The binder covered a surface of a GAE domain-containing protein from Dothideomycetidae that was built mostly from β-strands. It offered an exposed strand edge for backbone hydrogen bonds, a patch of small and aliphatic side chains, and several lysines and arginines alongside.

Target sequence: MADAQSNGNGPPATAPAQAPAGAAGGGDDEWEFSSSLPDQPTELTVTNSRIKTVFSVHRENDEIVISSRISNNTAQAISDLTFQLAVTKGLSLHLQPQSSRSLAPSQSNGITQTIRLQGVERGKGNGVKLRWRAGYSIAGVGMNEQGEIVGLGVL

Starting minibinder, 67 residues: LSESDYRKISRYLRRRYDDDDDDEFSFAFRYEEYDDGEGIIFSYYDFEDESTKTFYLTFEQIERILQ

Structure prediction before any mutation:
């Protein structure tokens, strides 16, 4: 069997592409040791106005990982979108690049970004405060939105 | 550049150009390449000043910071 991975994710959208939902090998070696099973990601609606921003958060080792998704709730294109973030003093944020800076009219989840937060003790995620700002343009007019997030979940 | 490299650059910029740390927040830097590929732009929003602070670093400057 030369290419065990060949049916994971290459196929076109034909119905049976389930391809092995399981990892390799049909159940060998799957992890039963996840005694501290990863919690389901917590979803937070950060804003839902002209843009909609949702954070999905979970912990990886000593980091809290935030997967951000931004949608365009308007019927007009959005351009030059910049997402900016700050966190409670003493904690460390790292923003990976946005996947894009533009959103087509009504585009869902057109901008994604991974954000990593360090310094939060396990179980203390509700003590985190974030400030965010999104600046963008519609039809050449500059706009912005901002707000706060108080608490990320127990994490 | 690695995530560790970006953290080092952010620390350098904060030490050299941040003249105020009374704020109750730590800012996250955004970064993106220049249009012509000569370096990287780092920026953050200062919520007290209500303004974006921007730093234009060439790759030569970045190499010096990372030594």
């Amino acid at each position: 069997m030369a290419d065990a991975q060949s049916n994971g994710n290459g196929p076109p959208a034909t119905a049976p592409a389930q391809a092995p939902a399981g990892a390799a090998g049909g159940g060998d070696d799957e992890w039963e040791f996840s005694s501290s099973l990863p919690d389901q990601p917590t979803e937070l609606t950060v804003t839902n106005s002209r843009i909609k921003t949702v954070f999905s958060v979970h912990r990886e080792n000593d980091e809290i990982v935030i997967s951000s998704r931004i949608s365009n709730n308007t019927a007009q294109a959005i351009s030059d979108l910049t997402f900016q973030l700050a966190v409670t003093k003493g904690l460390s944020l790292h923003l990976q690049p946005q996947s894009s800076r533009s959103l087509a009219p009504s585009q869902s989840n057109g901008i994604t970004q991974t954000i990593r937060l360090q310094g939060v003790e396990r179980g203390k995620g509700n003590g985190v405060k974030l400030r965010w700002r999104a600046g963008y343009s519609i039809a050449g007019v500059g706009m912005n939105e901002q707000g706060e997030i108080v608490g990320l979940g127990v994490l | 550049l690695s995530e560790s490299d970006y953290r080092k650059i952010s620390r350098y910029l904060r030490r050299r150009y941040d003249d105020d740390d009374d704020d109750e927040f730590s800012f996250a830097f955004r970064y993106e390449e220049y249009d012509d590929g000569e370096g990287i732009i780092f920026s953050y929003y200062d919520f007290e000043d209500e303004s974006t602070k921007t730093f234009y670093l060439t790759f030569e400057q970045i190499e010096r910071i990372l030594q």

In the starting design, the binder's S26 and A28 paired their backbones with the target's V87 and L85. The binder's F25 and F47 lay against the target's A86 and R131, while its first helix reached the target's E63 and H94.

All structures here, and every gain, loss or tie, were computed rather than measured. Each candidate carried mutations in the template, the best binder up to that point, and was compared with it.

## Candidate 1: R30L

R30, in the binder's second strand, rested on the target's T82, close to the like charge of R101. The predicted effect of R30L on binding was a large reduction. No reliable bound arrangement emerged, so contacts could not explain the loss, but removing a possible repulsion was evidently not enough.

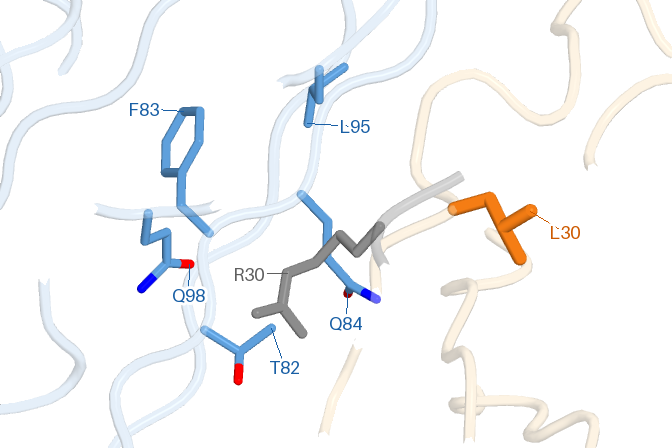
R30L near the target's T82, F83 and L95, with the old side chain gray, the new one orange and target residues blue. Throughout, dashed lines are the polar contacts of just the one model drawn; only those that persist from model to model count as bonds in the text.

## Candidate 2: F29L + F47Y

Both mutations fell in binder loops: F29 grazed the target's L95, and F47 lay across A86, R131, W132 and R133. This candidate was predicted to be a much weaker binder than the template. Its placement was uncertain, and the smaller leucine could not be judged apart from the added hydroxyl.

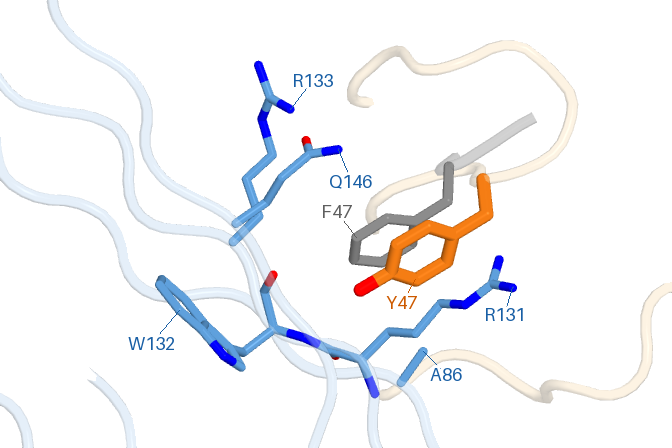
F47Y beside the target's A86, R131, W132 and R133.

## Candidate 3: D23L + F47I

D23, in the binder's acidic loop, only brushed the target's K89, while F47 covered the patch around A86. Together, the mutations greatly weakened the modelled association, and no dependable complex was found. Branched isoleucine may have been a poor substitute for a flat ring, though D23L could also have been responsible.

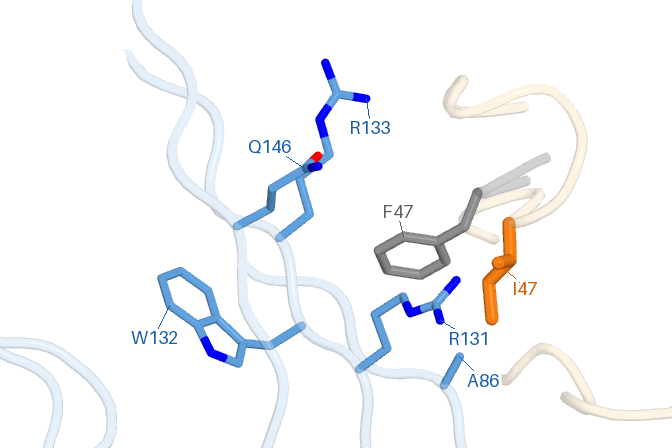
F47I beside the target's A86, R131, W132 and R133.

## Candidate 4: R30S + F47D

These mutations replaced the arginine on the target's T82 and the ring over A86 and R131. The computed effect on binding was a reduction. S30 hardly reached the target's L95. D47 formed a salt bridge with R131 but gave up the ring's packing, and the binder's E24 lost its salt bridge to the target's K129. The new charge pair apparently did not make up for the combined losses.

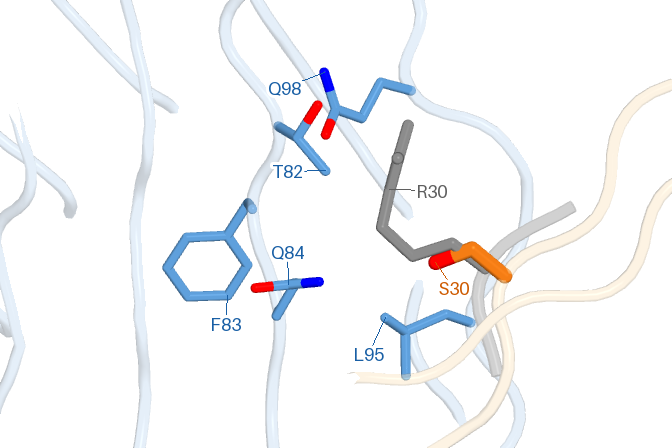
R30S near the target's T82, F83 and L95.

## Candidate 5: E24G

The binder's loop residue E24 made a backbone hydrogen bond with the target's K89 and a salt bridge with K129. With E24G, the binder was predicted to be comparable to the template, which was retained. Glycine kept the backbone bond and lost the salt bridge, suggesting that this charge pair contributed little, as is common where water competes for both partners.

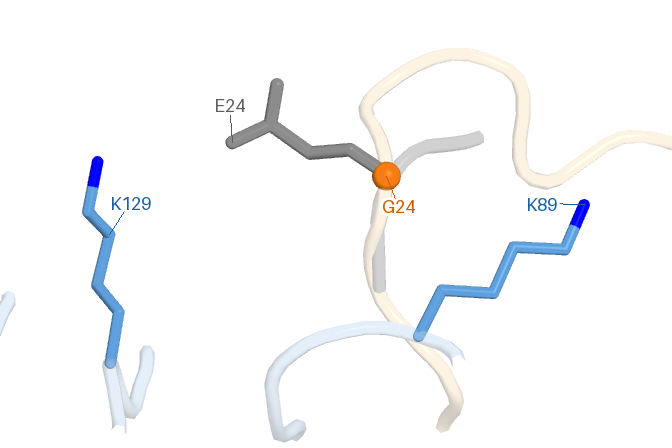
E24G with the target's K89 and K129.

## Candidate 6: F27M + Y45Q

F27, in the binder's first strand, touched the target's A86, and Y45, in the third, leaned on Q84 and R133. The pair left the predicted association essentially unchanged and was not adopted. M27 still met A86, while Q45 traded packing for a backbone hydrogen bond to Q84. New salt bridges, from the binder's E3 and D22 to the target's R116 and R131 respectively, may have offset the missing rings.

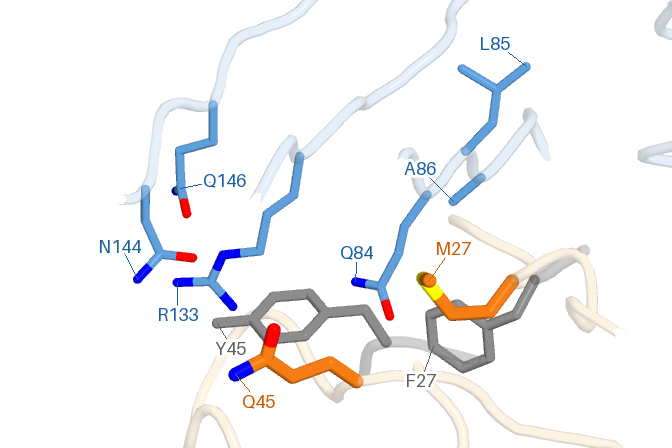
Y45Q and F27M near the target's Q84, A86 and R133.

## Candidate 7: D23A

The binder's D23 had only glancing contact with the target's K89. The predicted effect of D23A on binding was an improvement, and this candidate became the template. Alanine touched K89 just as lightly, so the contacts did not explain the gain. A small, neutral residue may have eased charge crowding in a run of aspartates.

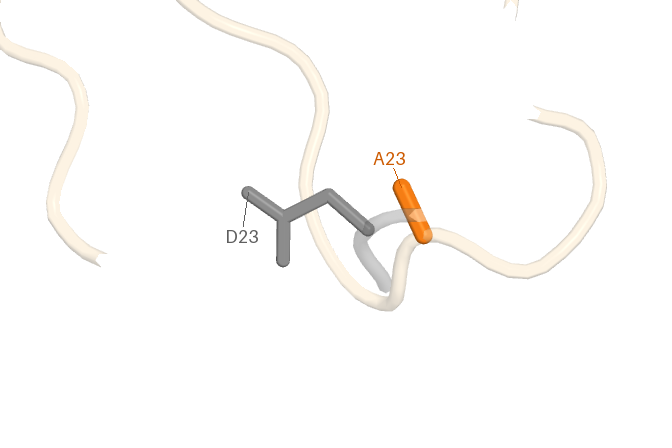
D23A, with no target residue close enough to be drawn.

## Candidate 8: R7N + Y45D

R7, on the binder's first helix, formed a salt bridge with the target's E63, lay on H94 and hydrogen-bonded to Q118, though it sat near the positive R116. Y45 rested on Q84 and R133. The candidate was computed to bind far more weakly than the template. N7 exchanged the arginine's contacts for a hydrogen bond to S92, D45 kept only Q84, and the binder's F47 slipped off the target's A86. Both shorter side chains probably lacked reach, although their effects were not separated.

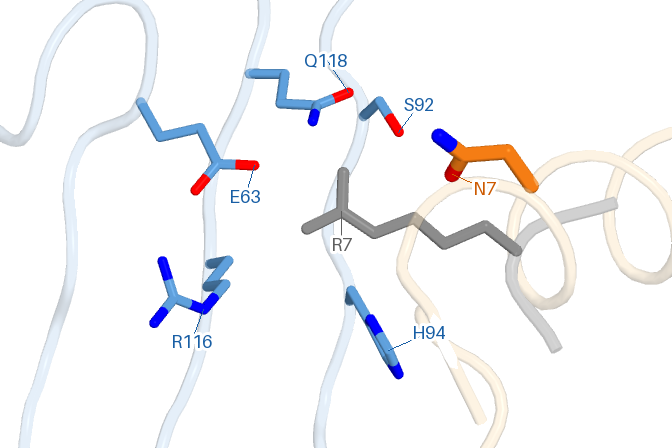
R7N among the target's E63, S92, H94, R116 and Q118.

## Candidate 9: A28Q

A28, just past the binder's first strand, bonded through its backbone to the target's L85 and nestled against L93 and L95. A28Q sharply weakened the predicted association. The binder could not be placed with confidence, but a longer, polar side chain plausibly fitted badly among the leucines.

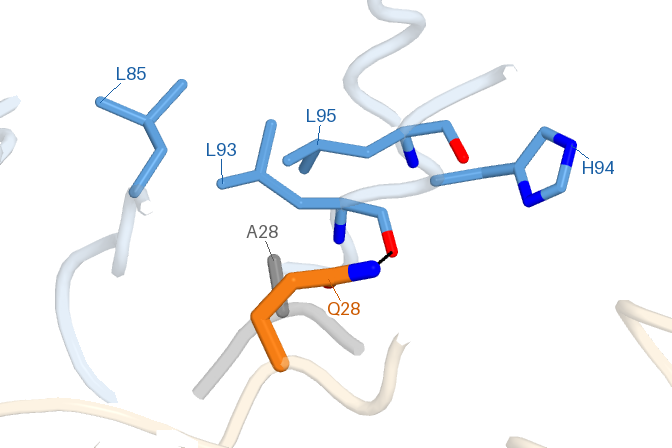
A28Q against the target's L85, L93 and L95.

## Candidate 10: A23W

The template's A23 skimmed the target's K89. The modelled effect of A23W on binding was a large reduction. Tryptophan made the same marginal contact, leaving the result unexplained at the interface. Its bulk may have disturbed the loop without finding a surface to cover.

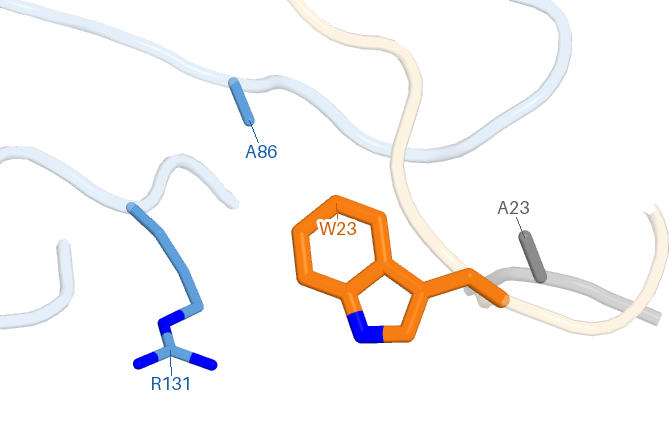
A23W near the target's A86 and R131.

## Candidate 11: R30L

In the D23A template, R30 hydrogen-bonded to the target's Q98 as well as lying on T82 near R101. With R30L, the binder was again expected to be much weaker than its template. Leucine settled on T82 and L95 but could not keep the hydrogen bond, and the binder's Y31 lost contact with the target's H94. Nonpolar packing seemed an inadequate replacement here.

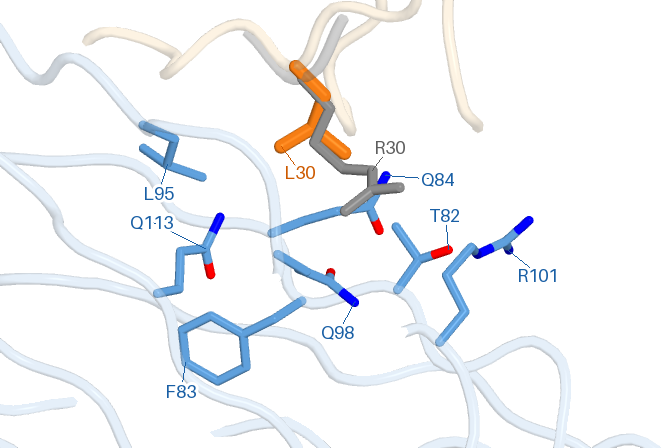
R30L near the target's T82, L95, Q98 and R101.

## Candidate 12: R30F + F47W

R30 contacted the target's T82 and Q98, and F47 spanned A86 and R131 through R133. The two mutations greatly weakened the computed association. Yet F30 lay on T82, Q98 and R101, and W47 extended the old ring's coverage to L85. The lost hydrogen bond to Q98 or the extra bulk at position 47 may have outweighed the broader contact.

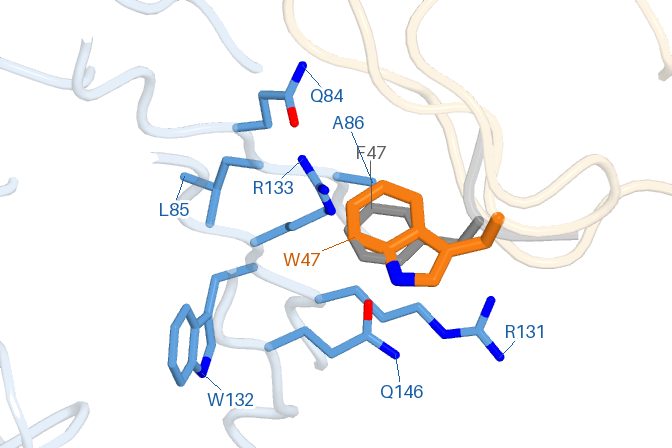
F47W over the target's L85, A86, R131, W132 and R133.

## Candidate 13: D21P + R30N

D21, in the binder's acidic loop, had no lasting contact with the target, while R30 met T82 and Q98 beside R101. The predicted effect on binding was an improvement, and both mutations joined D23A in the template. P21 also stayed clear of the target, but N30 hydrogen-bonded to the backbone of F83. Asparagine may have satisfied the strand edge while removing a repulsion, and proline may have stiffened the loop. Neither was tested alone.

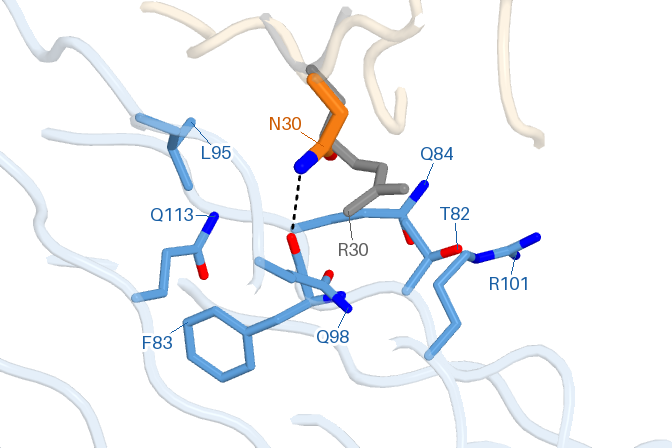
R30N near the target's T82, F83, Q98 and R101.

## Candidate 14: S26I + A28Q

The binder's S26 paired with the backbone of the target's V87 and touched K89; A28 paired with L85 beside L93 and L95. This candidate was predicted to be a far weaker binder than the template. Both backbone pairings survived, and Q28 also pressed on L85, but the binder's D18 lost its salt bridge and backbone hydrogen bond to the target's K89. The larger side chains may have shifted the neighboring loop.

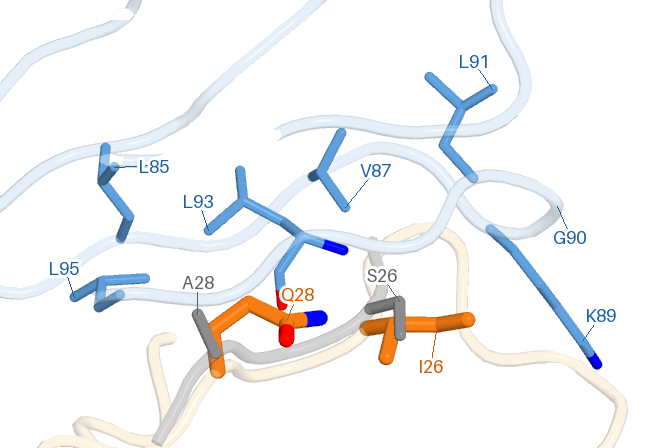
A28Q and S26I along the target's L85, V87, K89, L93 and L95.

## Candidate 15: A28Q

In this template, A28 still combined a backbone bond to the target's L85 with packing against L93 and L95. On its own, A28Q weakened the modelled association. Glutamine spread over L85, A86, V87 and L93, but the backbone bond disappeared, consistent with a side chain too large to let the chains sit close.

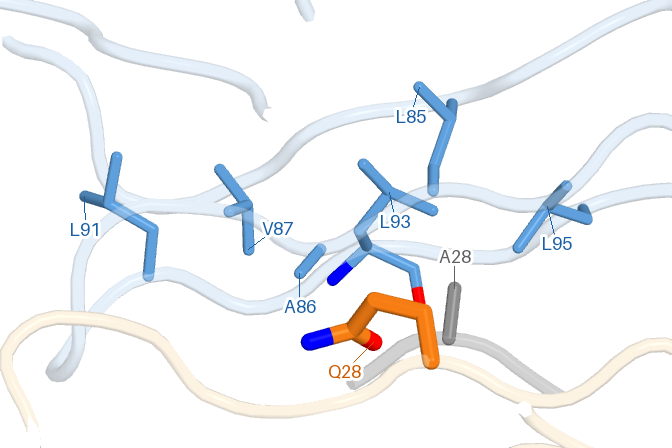
A28Q among the target's L85, A86, V87 and L93.

## Candidate 16: E3Y + A28Q

E3, early in the binder's first helix, hydrogen-bonded to the target's H94, and A28 occupied the leucine patch. The expected effect on binding was a large reduction. Y3 lay on H94 and hydrogen-bonded to Q118, while the binder's R7 lost its hold on the target's E63 and H94. Q28 touched S92, L93 and L95 without the backbone bond to L85. Since A28Q was already unfavorable alone, the tyrosine's share remained uncertain.

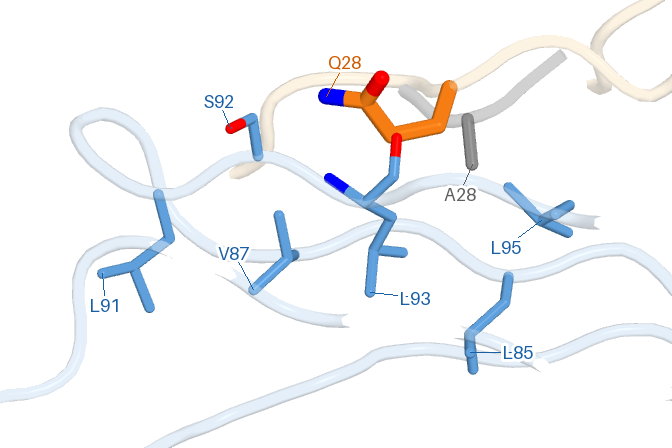
A28Q near the target's L85, S92, L93 and L95.

## Candidate 17: S26I

S26, in the binder's first strand, bonded to the backbone of the target's V87 and lay against K89. With S26I alone, the binder was predicted to be weaker than the template. Isoleucine kept both contacts, but the binder's D18 again lost its bonds to K89, and P21 made a backbone hydrogen bond there instead. The branched side chain may have displaced the acidic loop from this lysine.

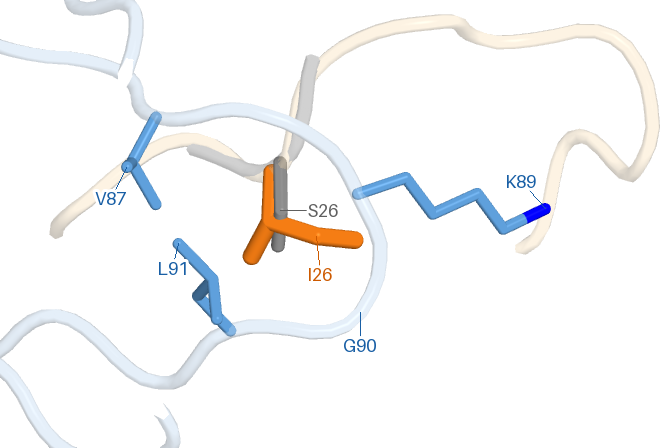
S26I beside the target's V87 and K89.

## What the target favored

The best design was candidate 13, which carried D21P + D23A + R30N. It was predicted to bind better than the starting design, with a confidently modelled interface.

Final sequence: LSESDYRKISRYLRRRYDDDPDAEFSFAFNYEEYDDGEGIIFSYYDFEDESTKTFYLTFEQIERILQ

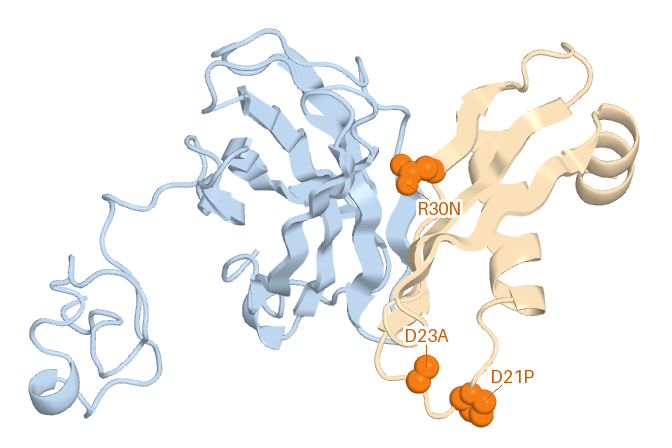
The whole final complex, with the target pale blue, the binder pale orange and the side chains that differ from the start as orange spheres.

The predictions favored backbone pairing from binder positions 24, 26 and 28 to the target's K89, V87 and L85. Small side chains suited that stretch: serine over isoleucine at 26, and alanine over glutamine at 28. At 30, the preferred design had a short, polar asparagine reaching the target's F83 backbone, whereas candidates with leucine or phenylalanine fared badly.

The binder's F25 and F47 covered the target's A86 and R131. Every candidate that replaced F47 lost ground, though always with a second mutation. The helix kept R7 against the target's E63 and H94, and the acidic loop kept D18 on the target's K89, with alanine favored over aspartate or tryptophan at 23. The side chain at 24 appeared dispensable, and the rings at 27 and 45 could be exchanged together for methionine and glutamine. Above all, the predictions argued against adding bulk along the paired strand, even where it touched more of the target.